The starting design is a nanobody that rests all three CDR loops against strands and loops of its target, the molybdopterin synthase sulfur carrier subunit from Bacillales. Every structure and outcome here is a prediction, untested by experiment.

Target sequence: MESKIKVLCFADLGEKLGRSLEIPAETDLTAAELRQRVIKLYPQFQSDLQSCLIAVNQEYATGETMVNTGDEIAFIPPVSGG

Starting design: QVQLQESGGGLVQPGGSLRLSCAASGFIFFIAGMSWVRQAPGEGREWVSYITPEDGDTYYADSVKGRFTIARDNVKNTLYLLMDSLKSDDTAVYYCARTSPFTDPRDIYDPRIVWGQGTQVTVSS

Computed backbone of the complex, before any changes:
Amino acid sequence: MESKIKVLCFADLGEKLGRSLEIPAETDLTAAELRQRVIKLYPQFQSDLQSCLIAVNQEYATGETMVNTGDEIAFIPPVSGG
Amino acid sequence: QVQLQESGGGLVQPGGSLRLSCAASGFIFFIAGMSWVRQAPGEGREWVSYITPEDGDTYYADSVKGRFTIARDNVKNTLYLLMDSLKSDDTAVYYCARTSPFTDPRDIYDPRIVWGQGTQVTVSS
């Protein structure tokens, strides 16, 4: 019954937002909904957050993947060309 | 299917060296915390070392500090343990483990830990 979702931010996203975030969540969310909550908290980084990949418990997720308060979430910038 | 495959164990004389490898598949390796844990005959499991995600800060049990080195290769998805100055009480099965970066890696009873099959290290008399 945890009220927060733990998020790790990798690469330069971690330098911008911090390596670890705790995002309040009173209900289960999809990964897409979680992304939007983080964007609401950090609107200056909306472009970075829209382009990142999301992993749930060390597996890549889709926007529809459910995220629970006990899950380990990672935001991973995509590999830019070359 | 998450897999951890250890290799590199064997029989070695006291004072010798071994390098253990752990090939990882089925998950995103570079975002995972990784540990080595050992189990001596008749004993419980003992945490040995931990490396954080990405380029990795390293942590060691006092019993191996200065003798063992943990490393990761995020391109080859491989975890290593370089063991120097081996002693007879290092004899154990060594397990590679995926451990949470959000929890204390010394808590080896966390049900989220993924374990390899283990590799035997024997430091001979």
């Amino acid at each position: 019954m945890e009220s927060k979702i733990k998020v790790l931010c990798f690469a330069d996203l971690g330098e911008k937002l911090g390596r670890s975030l705790e995002i309040p969540a009173e209900t289960d969310l999809t990964a897409a909904e979680l992304r939007q909550r983080v964007i609401k908290l950090y609107p200056q980084f909306q472009s970075d957050l829209q382009s990142c990949l999301i992993a749930v418990n060390q597996e890549y997720a889709t926007g529809e993947t459910m995220v629970n308060t006990g899950d380990e979430i990672a935001f991973i910038p995509p590999v830019s060309g070359g | 299917q998450v897999q951890l495959q250890e290799s590199g164990g064997g029989l070695v004389q006291p004072g010798g060296s071994l390098r253990l490898s752990c090939a990882a598949s089925g998950f995103i390796f570079f975002i995972a915390g990784m540990s080595w844990v050992r189990q001596a005959p008749g004993e419980g499991r003992e945490w040995v070392s931990y490396i954080t995600p990405e380029d990795g800060d390293t942590y060691y049990a006092d019993s191996v500090k200065g003798r063992f080195t943990i490393a990761r290769d995020n391109v080859k998805n491989t975890l290593y343990l370089l063991m120097d100055s081996l002693k007879s009480d290092d004899t154990a099965v060594y397990y590679c483990a995926r451990t949470s970066p959000f929890t204390d890696p010394r808590d080896i009873y966390d049900p989220r830990i993924v374990w390899g099959q283990g590799t035997q290290v024997t430091v001979s008399s």

Numbering runs sequentially along each chain, not by an antibody scheme. CDR1 lies against target F10, Q58 to Y60 and I76. CDR2 meets target F10, A11 and R19, while CDR3 covers target K6 to L8, Q58, G70 and E72. Each design is made from, and compared with, the best so far, called the incumbent.

What does P101F do in CDR3?

Result: The design ties by the score and is not kept. Proline touches target L8; phenylalanine also reaches target Q58, E72 and A74, with a backbone hydrogen bond to E72. Binder R98 gains a hydrogen bond to target Q58, yet these additions bring no net benefit.

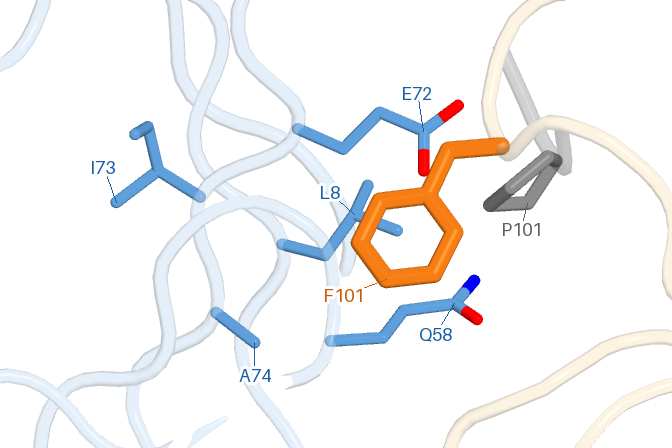
P101F is shown with the old side chain gray, the new one orange, and target L8, Q58, E72 and A74 blue. The close-ups each come from a single predicted structure, whose polar contacts are dashed; some don't hold up in repeat predictions, and the text doesn't count them.

How does S100H, next door, fare?

Result: It is expected to make little difference, so serine stays. Histidine gives up serine's hydrogen bond to target E72 and finds no lasting partner. Binder P101 now leans on that glutamate, perhaps compensating.

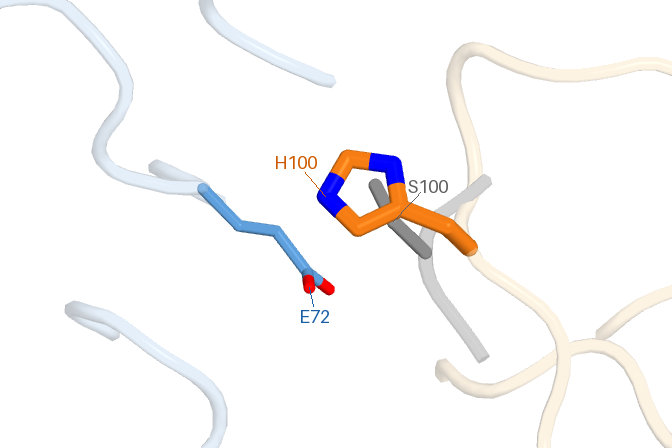
S100H appears beside target E72.

What if E54F in CDR2 joins F102L and R112N in CDR3?

Result: This design is far inferior by the score and cannot be placed reliably on the target. The edits remove the charges that pair binder E54 with target R19 and binder R112 with target E72, along with the ring lying on target K6 to L8. Their effects cannot be separated.

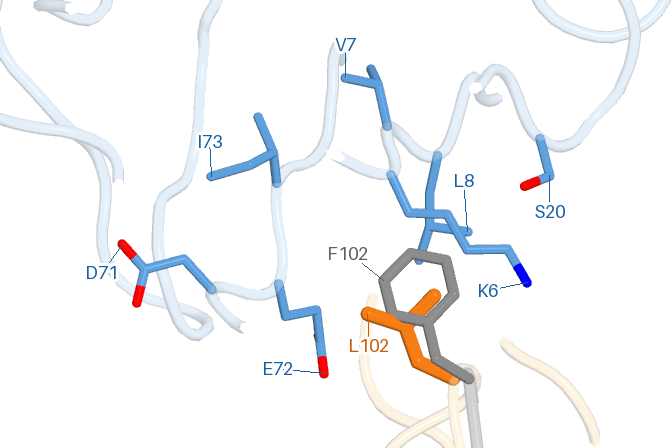
F102L is drawn with target K6, V7, L8 and E72.

What happens with F102H alone?

Result: The edit is expected to hurt, and the pose becomes uncertain. Phenylalanine rests on target K6, V7, L8 and E72. Histidine is smaller and more polar, probably a poorer match for the nonpolar parts of those residues.

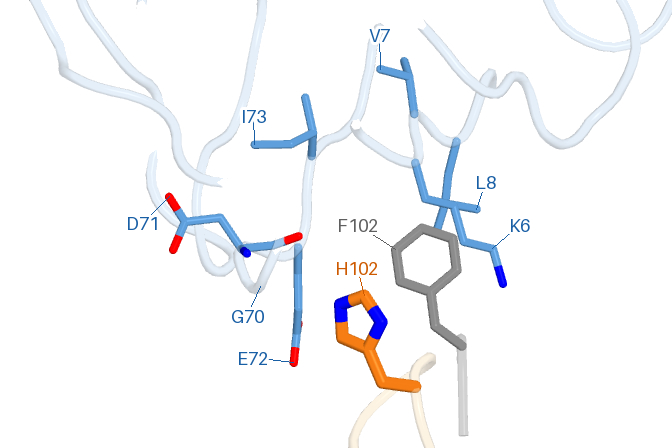
F102H sits among target K6, V7, L8 and E72.

How does CDR1 respond to A32H?

Result: By the score the design is much inferior, with no dependable placement. Alanine only grazes target Q58, so there may be too little room here for a ring.

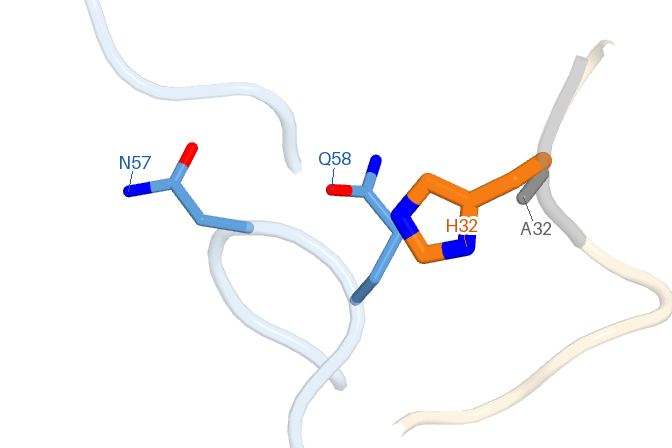
A32H is overlaid on the incumbent's pose near target N57 and Q58.

What follows from I28A in the same loop?

Result: It is expected to hurt badly, leaving the binding mode unresolved. Isoleucine nestles against target Q58, E59 and Y60, and its backbone hydrogen-bonds to that of Q58. Alanine could still form this bond, which suggests that side-chain packing holds the loop in position.

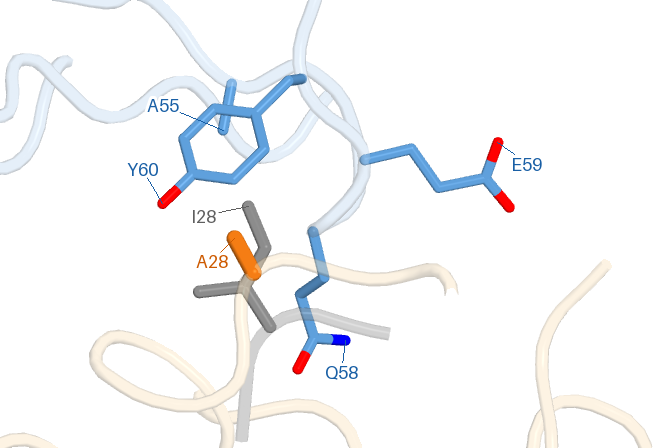
I28A faces target Q58, E59 and Y60.

What do F27Y, P53M and R98N, one in each CDR, do together?

Result: They yield a greatly inferior design by the score, without a trustworthy pose. In the incumbent, binder F27 and R98 both touch target Q58, and binder P53 meets target F10. Disturbing either site could be responsible.

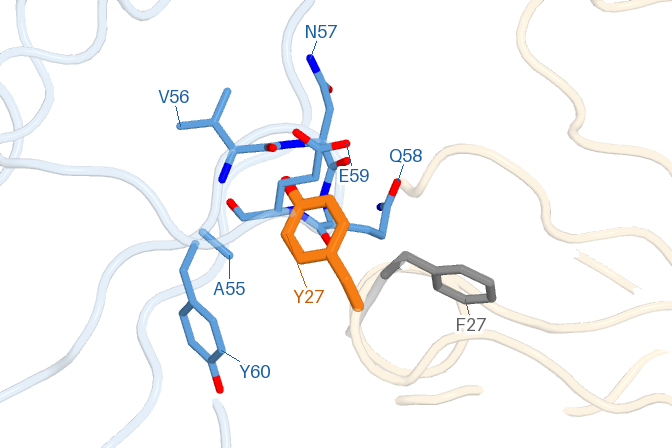
F27Y is laid onto the incumbent's pose beside target N57, Q58 and E59.

And G26P in CDR1 with R98I and F102L in CDR3?

Result: The combination is expected to hurt severely, and its docking is unclear. G26 has no persistent target contact, but proline may constrain the loop. The other edits alter side chains lying on target Q58 and K6 to L8, so the cause remains open.

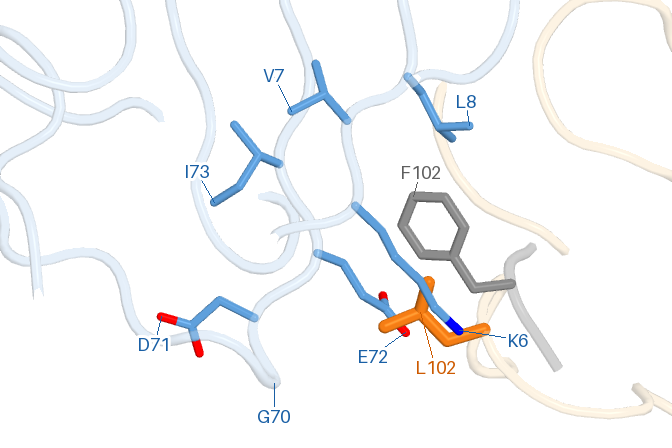
F102L is superimposed on the incumbent's pose by target K6, V7, L8 and E72.

What comes of T52S in CDR2?

Result: The design is superior by the score and becomes the incumbent. Neither threonine nor serine steadily touches the target, so their contacts do not explain the gain.

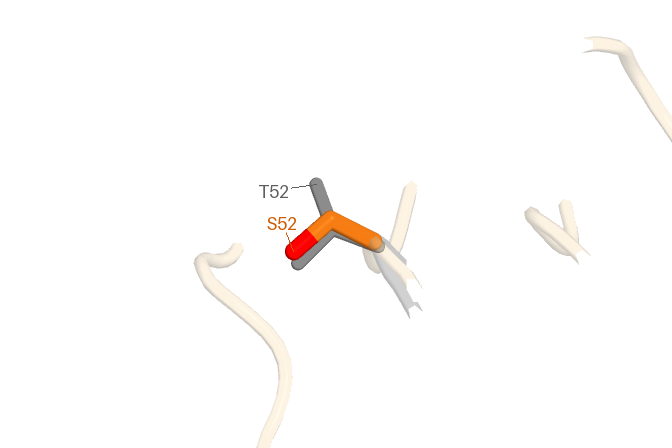
T52S is shown with no target residue near enough to draw.

Does P111E in CDR3 change anything?

Result: The score is about level, and proline is retained. Neither residue engages the target consistently, which may be why a new charge is tolerated.

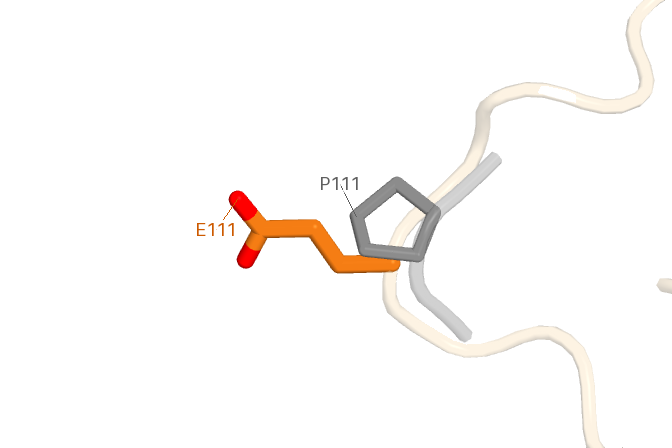
P111E appears with no target residue in drawing range.

How do I31V, P53M and S100Y, spread over the three CDRs, compare?

Result: Together they are expected to hurt greatly, and no convincing pose emerges. Valine trims a side chain that touches target F10, Q58 and I76. Methionine replaces a rigid ring beside target F10, and tyrosine adds bulk where serine bonds to target E72. No single edit can be blamed.

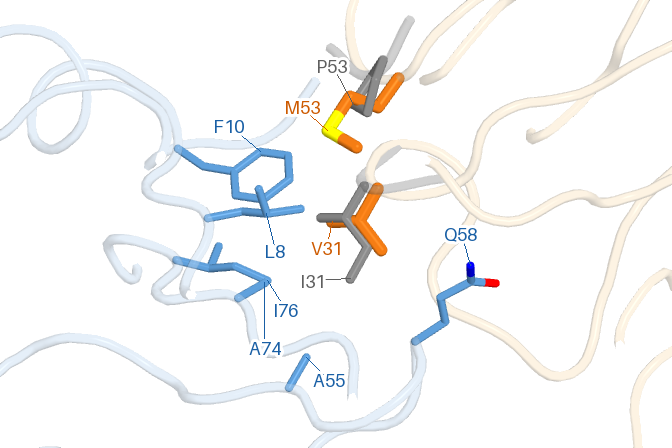
I31V and P53M are drawn with target F10, Q58 and I76.

What does P101F do with S52 present?

Result: Here it is inferior by the score and is dropped. Phenylalanine again extends from target L8 to Q58 and E72, with the backbone hydrogen bond to E72. However, binder F27 loses target Q58, and binder F30 loses the contact it has with target F10 in the incumbent. The local gain may come at CDR1's expense.

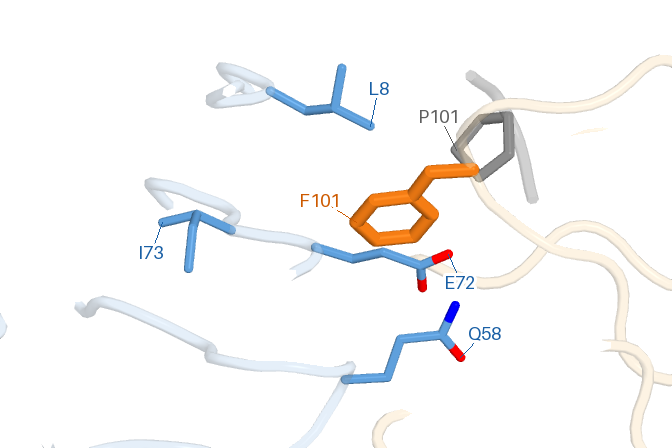
P101F lies near target L8, Q58 and E72.

What about E54F on its own?

Result: It is expected to help, and joins T52S in the incumbent. Glutamate touches target F10, hydrogen-bonds to the backbone of target A11 and forms a salt bridge with target R19. Phenylalanine instead lies against target L8, F10 and R19, while binder D57 takes over the salt bridge. Covering this largely nonpolar patch while keeping the arginine paired seems to outweigh binder F30 parting from target F10. The earlier design containing E54F was thus a poor guide to the edit alone.

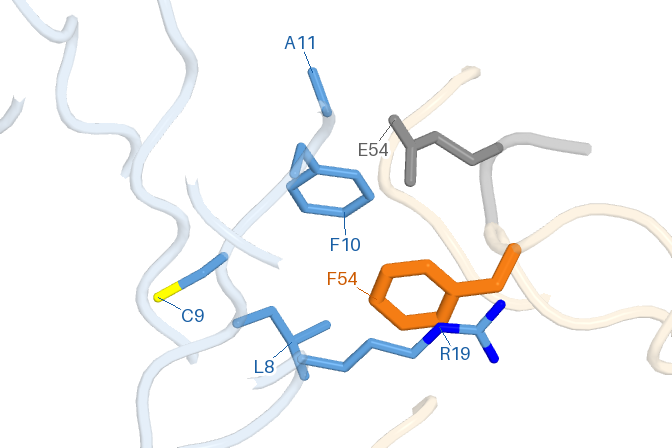
E54F is shown against target L8, F10, A11 and R19.

Where do G33A in CDR1 and P101F and T103N in CDR3 lead?

Result: The design is superior by the score, and all three edits carry forward. Positions 33 and 103 have no stable target contact before or after. Binder F101 keeps target L8 and adds a backbone hydrogen bond to target E72. Binder F102 gains target S20, while binder R112 loses its salt bridge to target E72. Since P101F alone never helps, the benefit may lie in its companions or in the combination.

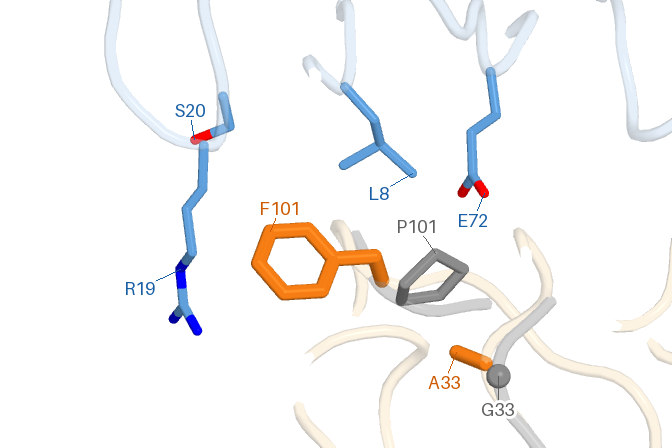
P101F and G33A appear with target L8, R19, S20 and E72.

How does CDR3 take R98Q, F102E and R112S?

Result: The score ranks this design far inferior. Binder Q98 preserves the hydrogen bond to target Q58, but arginine's packing there disappears, as does that of binder F27. Where phenylalanine spans target K6, V7, L8, S20 and E72, glutamate retains only K6, possibly repelled by E72. Serine also drops the hydrogen bond from binder R112 to the backbone of target G70. Any of these losses may contribute.

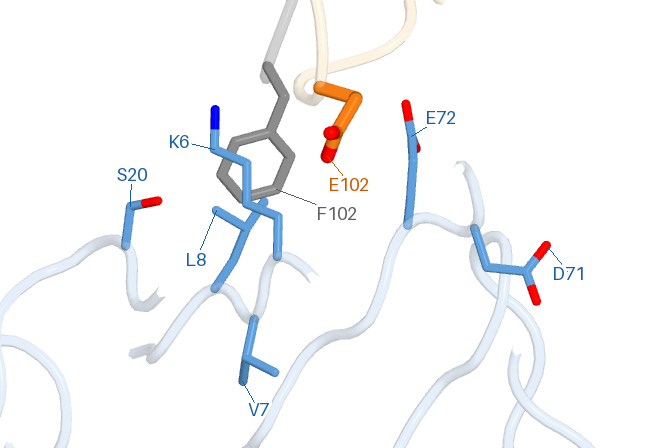
F102E is pictured with target K6, V7, L8, S20 and E72.

What is the effect of I31Y, P53F and F102Y, one per CDR?

Result: They are expected to hurt considerably, and the complex cannot be modelled with confidence. Each enlarges a side chain already in contact, around target I76, F10 and L8 respectively. Crowding is plausible, though no edit is isolated.

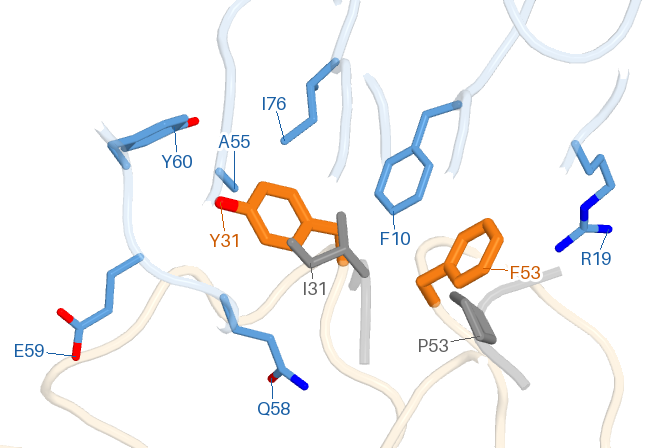
I31Y and P53F are displayed with target F10, R19, Q58 and I76.

What does R98T do in CDR3?

Result: The design is inferior by the score, so arginine stays. It lies along target Q58 and hydrogen-bonds to it, whereas threonine holds no steady contact, presumably for lack of reach.

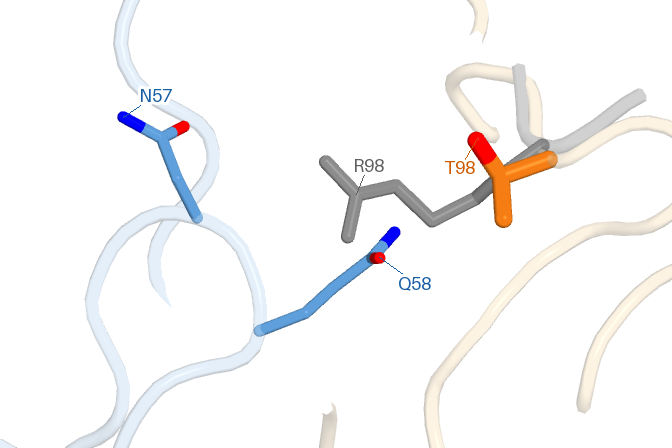
R98T is seen beside target N57 and Q58.

The best design overall carries G33A, T52S, E54F, P101F and T103N. It is far superior to the start by the score, and its interface is predicted with confidence.

Final design: QVQLQESGGGLVQPGGSLRLSCAASGFIFFIAAMSWVRQAPGEGREWVSYISPFDGDTYYADSVKGRFTIARDNVKNTLYLLMDSLKSDDTAVYYCARTSFFNDPRDIYDPRIVWGQGTQVTVSS

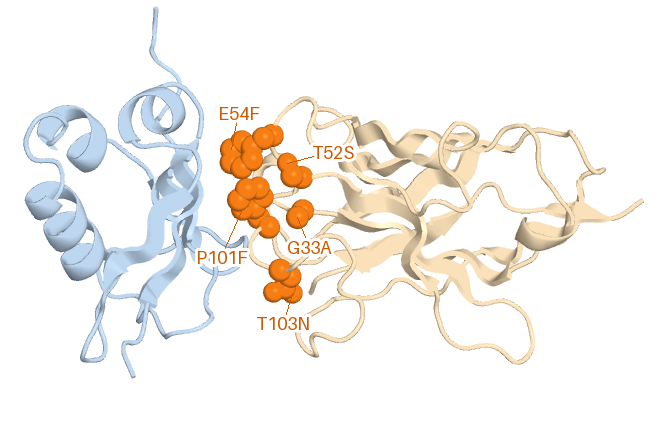
The final complex shows the target in pale blue and the binder in pale orange, with side chains that differ from the start as orange spheres.

The predictions favor a binder that covers this target's nonpolar strand surface and surrounds its Q58 loop. At that loop they favor a substantial aliphatic side chain at binder position 28 and a long hydrogen-bonding one like R98, accompanied by F27 and I31. Over target L8, F10 and R19 they prefer phenylalanine at binder position 54, with binder D57 supplying the salt bridge. Along target K6 to L8 they favor phenylalanine at binder position 102, while binder S100 and F101 hydrogen-bond to target E72, and binder R112 to target G70. Serine is preferred at binder position 52, for reasons its contacts do not reveal.

In the binder, the predictions argue against bulk at position 32, shorter side chains at 28 and 98, and polar replacements at 102. Changes to I31, P53 or R112 merit caution, though they fare badly only in combinations and are never tried alone. Extra contacts at one position are best judged alongside what the rest of the modelled interface gives up.